# Tuning a minibinder against ribosomal protein S25e

The starting design is an 89-residue helical minibinder that has no reliably predicted position on its target, 30S ribosomal protein S25e from Thermoprotei. All structures and binding outcomes here are computed rather than measured.

Target sequence: MVRNKPGKKESSGASRVSIASQIDLTLELIKRFERDLKRGAFNILTPYTLAQAYNIRISVAKKLLREAANRKLLVLYSGGRTPIYIKA

Starting design: SILDEIRALKRIVKSMKHPSRPIFISLLNNLEAFANMAEREEDRRDKRELLREIEDILNVISRKAPRDMKDVKARVRRLKRRVRRLMNQ

Co-folded model of the target and the binder:
């Protein structure tokens, strides 16, 4: 079941990524994420936590996690409805 | 409360000798953050989404915890039931 409410929360403390990055996976977003990973910004990663951190769509967060795993920056710790990744 | 139970789990896990202790602590830290957000969340649908995230992480802990961690597994089962009840409010 999809959400009934369009769900606009105030982006308090949100990362400043471009509007293009909010709706699709971009090189800007990938580079930003690589930098943040190197700084130790994240402990474990789910699509939800990543979507909140960058104010991006869940679908974009999922793509980002898969791409980071393809680049061997992350390892899938647990699959399923809420995939959980950890640093490689 | 859910927060109190998560904190109790953290204390138990911190005292354990287990190779996965750092990962379990990280999972529990994430649960604590989600529980804090859920307590403050006034939108019922958004609150349910946060509770669902908590349940999913609890399922991971239950699945990954070895069988000899009976106290952790029992507490996770109980916490999952409480989370599911809250989602149905």
């Amino acid at each position: 079941m999809v959400r009934n409410k369009p769900g606009k929360k105030e982006s308090s403390g949100a990362s400043r990524v471009s509007i293009a990055s909010q709706i699709d996976l971009t090189l800007e977003l990938i580079k930003r994420f690589e930098r943040d990973l190197k700084r130790g910004a994240f402990n474990i990663l789910t699509p939800y936590t990543l979507a909140q951190a960058y104010n991006i769509r869940i679908s974009v967060a999922k793509k980002l996690l898969r791409e980071a795993a393809n680049r061997k920056l992350l390892v899938l710790y647990s699959g399923g409805r809420t995939p959980i990744y950890i640093k490689a | 409360s859910i927060l109190d139970e998560i904190r109790a789990l953290k204390r138990i896990v911190k005292s354990m000798k287990h190779p996965s202790r750092p990962i379990f602590i990280s999972l529990l830290n994430n649960l604590e953050a989600f529980a804090n957000m859920a307590e403050r969340e006034e939108d019922r649908r958004d609150k349910r989404e946060l509770l669902r995230e908590i349940e999913d992480i609890l399922n991971v802990i239950s699945r990954k915890a070895p069988r000899d961690m009976k106290d952790v597994k029992a507490r996770v089962r109980r916490l999952k039931r409480r989370v599911r009840r809250l989602m149905n409010q």

Each mutant is compared with the parent sequence, meaning the best design so far. Residues belong to the binder unless labelled as the target's.

## Helices 2 and 3 around target T46 and Y48

The first edit, F34L in helix 2, is predicted to strengthen binding. The binder now settles into a defined pose, with L34 against target T49. Leucine may fit more easily here than a rigid aromatic ring, and it is kept.

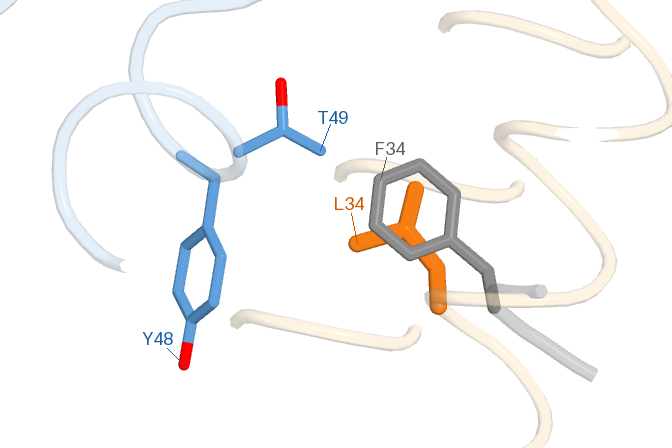
F34L beside target Y48 and T49, with the old side chain gray, the new one orange and target residues blue. Throughout, dashed lines are the polar contacts of just the one model drawn; the discussion ignores those that don't recur across predictions.

In the S26E/E53H/V60A mutant, predicted recognition of the target is better. E26 touches target N43 as well as I44. In helix 3, H53 stays against target Y48 but gives up glutamate's hydrogen bond to target T46, while A60 draws back from target S78 and I84. No single edit can take the credit, and all three carry forward.

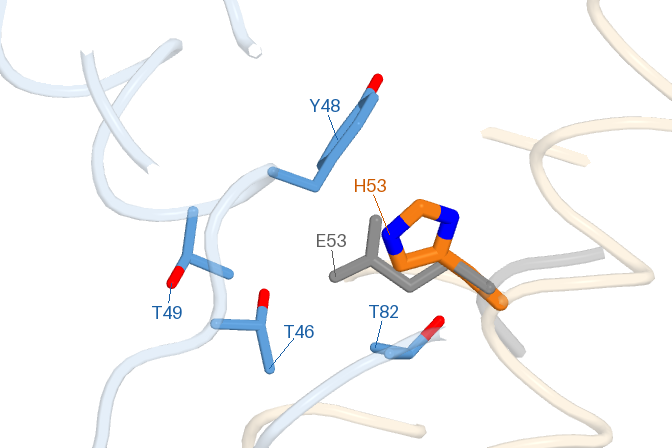
E53H beside target T46, Y48, T49 and T82.

As a variant of the parent sequence, N30Q/L34I/I57V/D68S is a stronger predicted binder. Q30, one methylene longer than asparagine, reaches the backbone of target I44 with a hydrogen bond. I34 still meets target Y48, V57 only grazes target T46, and S68 has no lasting contact. H53 also gains a hydrogen bond to target T46. All four edits stay.

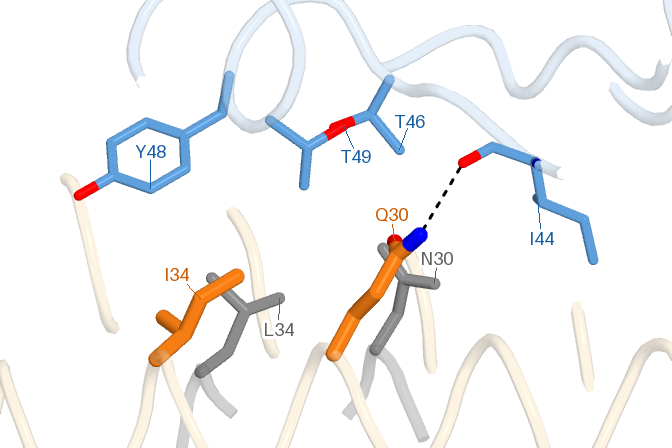
N30Q and L34I beside target I44, T46, Y48 and T49.

Given H53E alone, the mutant is expected to fall far short of the parent sequence. Glutamate still touches target Y48 but loses histidine's hydrogen bond and packing with target T46, suggesting that this contact matters. H53 stays.

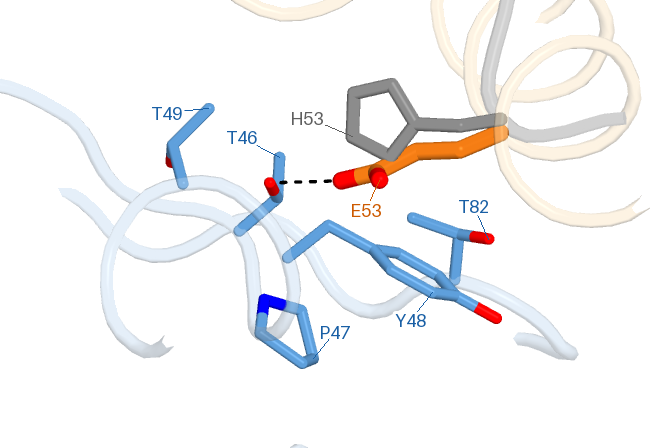
H53E beside target T46, Y48 and T82.

## Helix 2 along target I44 and Y77

I23R/I34V/E41L/R52G is predicted to weaken binding sharply and is dropped. No dependable pose remains. Arginine puts a charge where I23 lay against target I44 and Y77, and glycine removes R52's packing against target R81, though the edits cannot be judged separately.

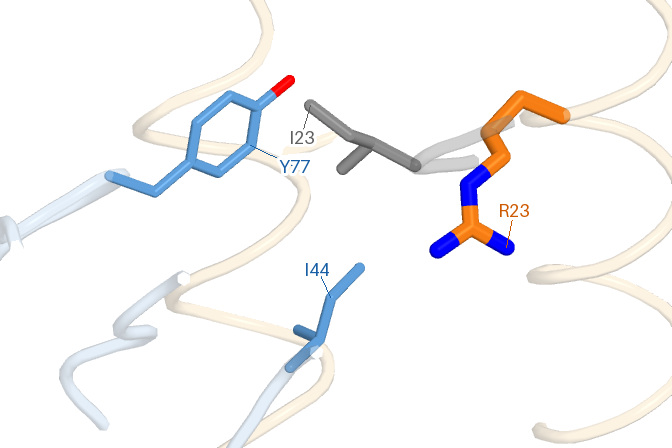
I23R laid onto the parent pose, beside target I44 and Y77.

In the F24R/Q30E/L50I mutant, modelled recognition is far poorer, with no settled pose. Glutamate lacks the amide donor that Q30 can offer the backbone of target I44. Changes at F24, near target Y77, and L50, on target Y48, may also contribute. None is kept.

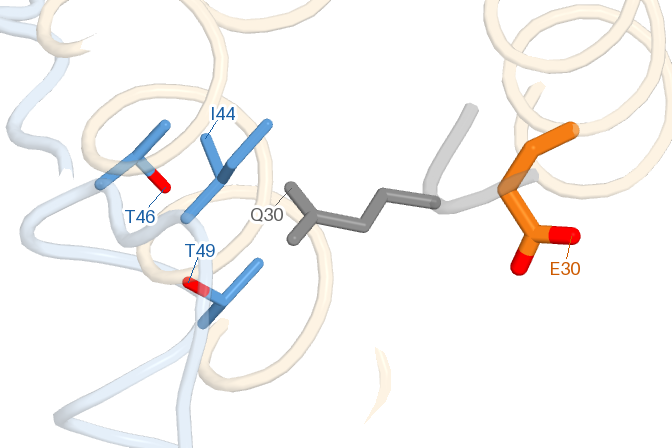
Q30E laid onto the parent pose, beside target I44, T46 and T49.

Relative to the parent sequence, E26D/L27N/E41D is a much weaker predicted binder and is discarded. Its placement becomes uncertain. L27 normally covers target I44 and I84, and polar asparagine probably suits those hydrocarbon side chains poorly. Shortening E26 could also cost contact with target I44.

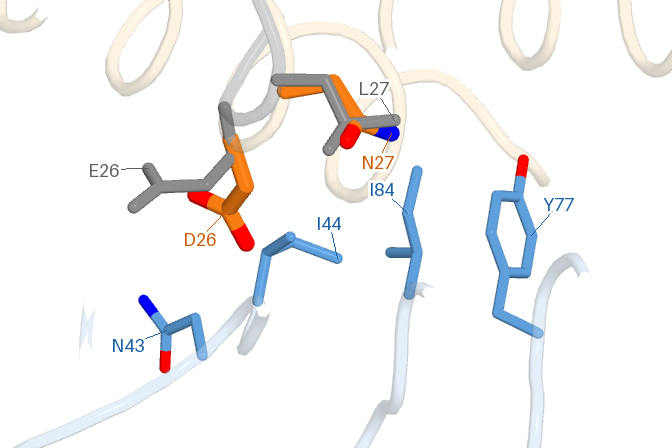
L27N and E26D with target N43, I44, Y77 and I84.

## Helix 3 across target Y48 and R81

Given L50A, the mutant is expected to surpass the parent sequence in binding. Alanine only brushes target Y48, where leucine packed, but E49 now lies against target Y48 and I58, and S20 hydrogen-bonds to target Y77. Removing bulk may let the helices seat better. L50A carries forward.

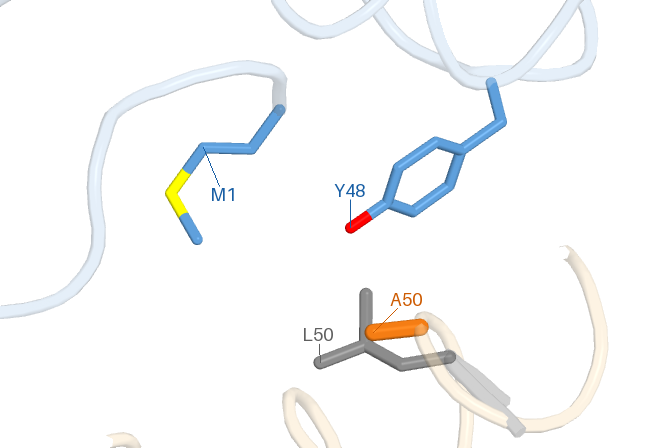
L50A beside target M1 and Y48.

E26D/L27G/E49Y/D56Q is predicted to weaken binding greatly, leaving no trustworthy pose, and is dropped. Glycine removes L27's hydrophobic side chain, glutamine cannot reproduce D56's salt bridge to target R81, and tyrosine adds bulk near target Y48 and I58. Any of these could hurt.

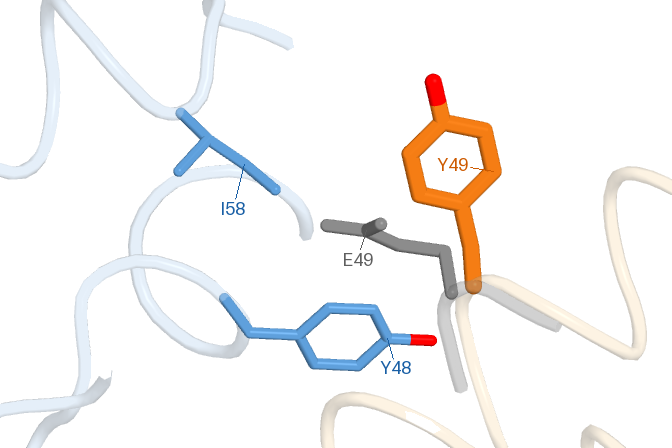
E49Y laid onto the parent pose, beside target Y48 and I58.

In the S20P/Q30H/A50V/H53E mutant, predicted recognition is about the same, so the parent sequence stands. Hydrogen bonds to target Y77 and I44 disappear, but H30 and E53 both bond to target T46, and E53 also reaches the backbone of target Y48 and T49. These replacements may explain why H53E is tolerated here despite its earlier cost.

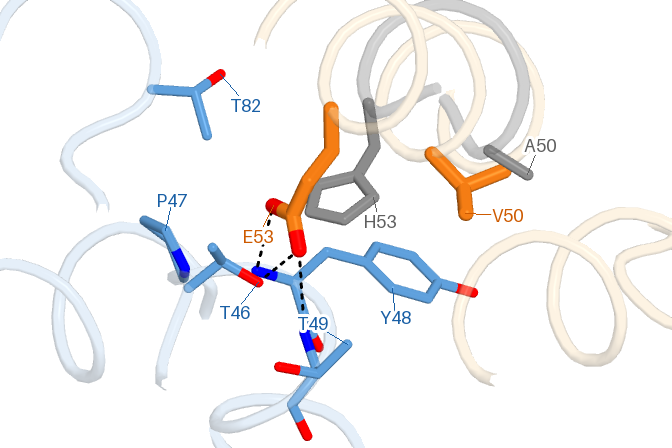
H53E and A50V beside target T46, Y48, T49 and T82.

Against the parent sequence, Q30W/H53Y/A60Y is a far weaker predicted binder and is set aside. It has no clear pose. Large aromatics replace Q30 at target I44, H53 at target T46 and Y48, and A60 near target S78 and I84, so crowding is plausible.

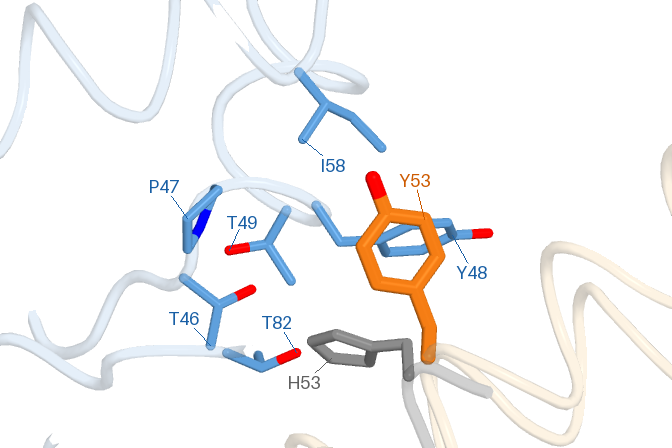
H53Y laid onto the parent pose, beside target T46, Y48, I58 and T82.

## The rim near target Q52, Y77 and K5

Given M37E, the mutant is expected to roughly equal the parent sequence. Methionine skims target Y48 and Q52, whereas glutamate hydrogen-bonds to target Q52. Such a bond may do little more than replace one to water. The edit is not kept.

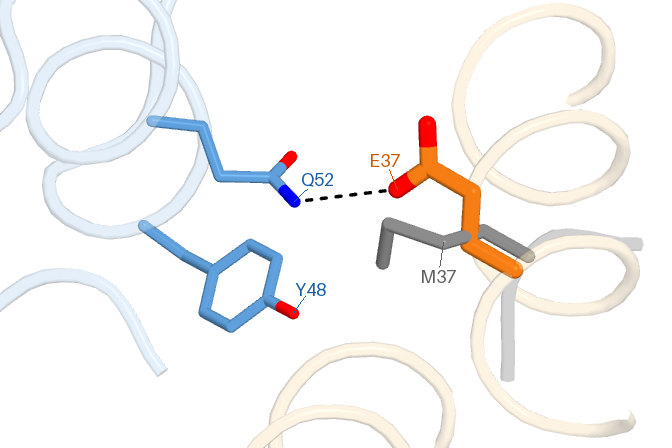
M37E beside target Y48 and Q52.

E26K/I34F/D46E is predicted to weaken binding severely and is dropped. K26 still meets target I44, but E46 trades aspartate's contacts with target K5 and K8 for a salt bridge to target R3. F34 touches target Y48 and T49, yet it restores the ring whose earlier removal helped, making it another suspect.

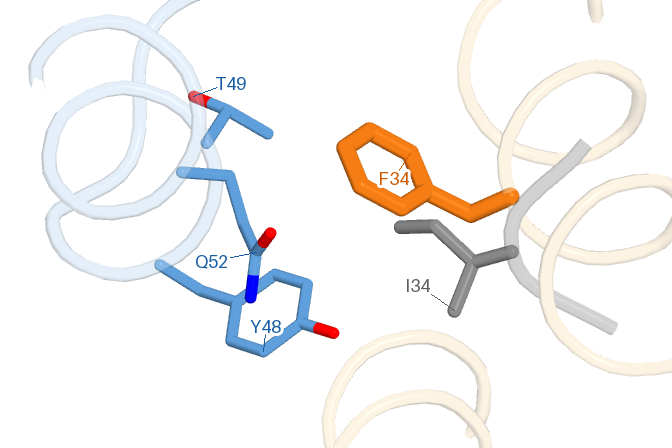
I34F beside target Y48, T49 and Q52.

In the I23A mutant, modelled recognition is essentially intact. Alanine loses target I44 but retains target Y77, so the full isoleucine seems dispensable. With no gain, the parent sequence stays.

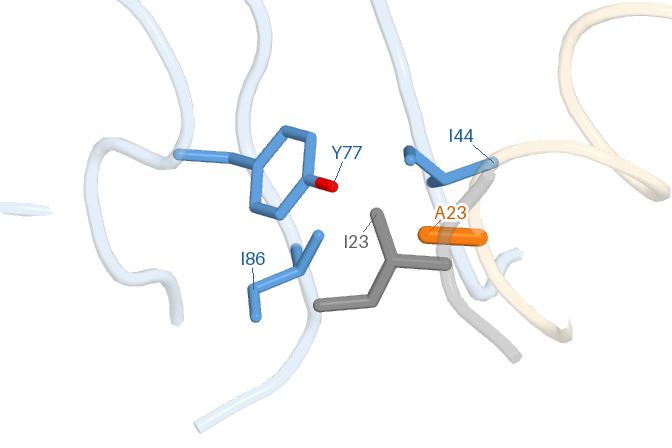
I23A beside target I44, Y77 and I86.

As a variant of the parent sequence, D43N is predicted to bind about equally well. This loop residue goes from no lasting contact to a glancing one with target K5, probably too little to matter. It is not carried forward.

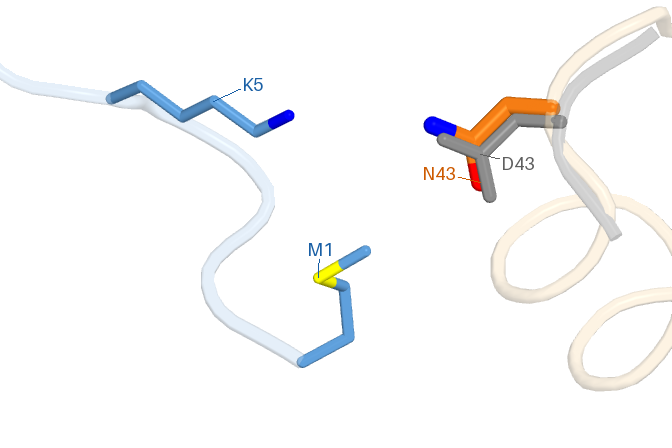
D43N beside target M1 and K5.

## The face from target S78 to T46

Given E49D/A50L/D56I/A60L, the mutant is expected to fall well below the parent sequence and is discarded. No reliable pose emerges. The edits shorten E49, undo the helpful L50A, remove D56's polar links to target R81 and T82, and enlarge position 60. Their individual costs are unknown.

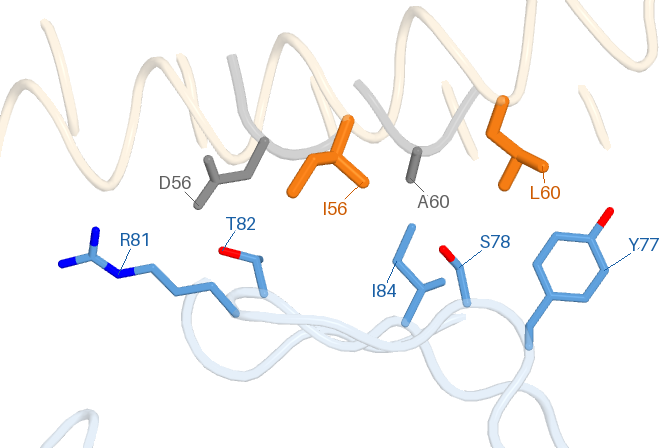
D56I and A60L with target Y77, S78, R81, T82 and I84.

I34W/M37Y/H53F/A60L is predicted to weaken binding greatly and is not kept. All four new side chains find contacts, with W34 and Y37 reaching target P6. However, the binder shifts, and R63 and K64 lose their hydrogen bonds to the backbone of target G79 and Y77. The added bulk may push it out of register.

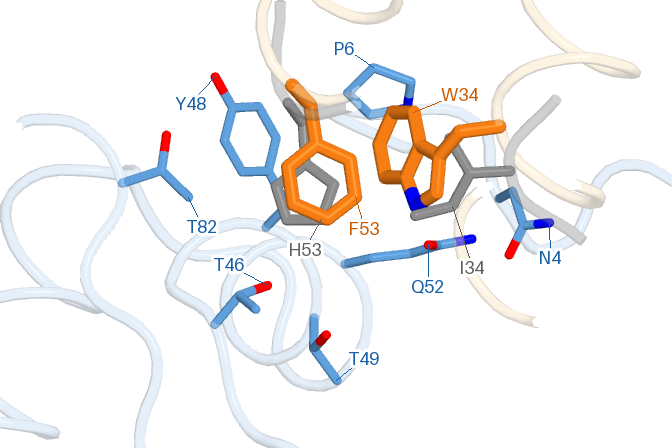
H53F and I34W beside target P6, T46, Y48 and T82.

In the single Q30E mutant, predicted recognition is poorer, so Q30 stays. Glutamate gains hydrogen bonds to target T46 and T49 but loses the one to the backbone of target I44, while S20 and R63 lose bonds to target Y77 and G79. The new contacts apparently fail to repay those losses and the likely cost of partly burying a charge.

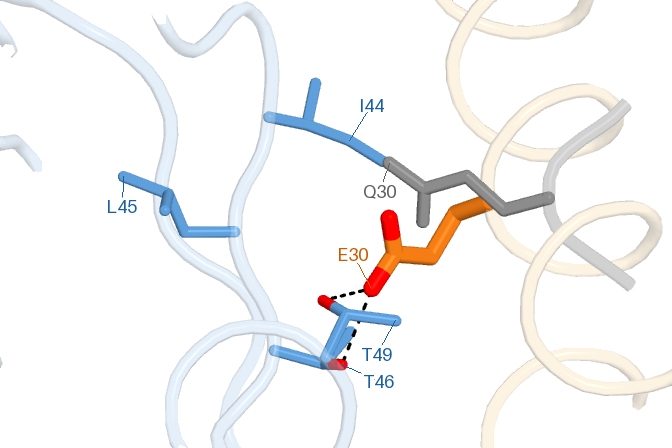
Q30E beside target I44, L45, T46 and T49.

## The whole interface

The best design is the parent sequence established by L50A, carrying S26E, N30Q, F34I, L50A, E53H, I57V, V60A and D68S. It is predicted to bind far better than the start, through a confidently modelled interface.

Final design: SILDEIRALKRIVKSMKHPSRPIFIELLNQLEAIANMAEREEDRRDKREALRHIEDVLNAISRKAPRSMKDVKARVRRLKRRVRRLMNQ

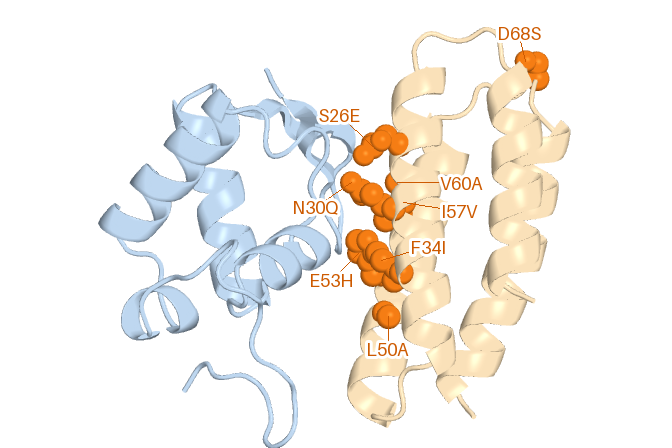
The final complex, with the target pale blue, the binder pale orange and side chains that differ from the start as orange spheres.

On helix 2, the predictions favor a neutral glutamine at 30 reaching the backbone of target I44, and a medium aliphatic residue at 34 beside target Y48. Hydrophobic L27 over target I44 and I84 also looks important, although it is only ever changed alongside other residues.

On helix 3, they favor a small residue at 50 and histidine at 53 against target T46 and Y48, with glutamate there depending on the surrounding sequence. D46 and D56 pair with target K8 and R81, while R63 and K64 hydrogen-bond along target Y77 to G79, though no mutant isolates these four.

Binder positions 23, 37 and 43 each tolerate the single edit tried. The predictions argue against a negative charge at 30, combinations that strip away L27 or D56, and several bulky residues added across the interface, even when each finds something to touch.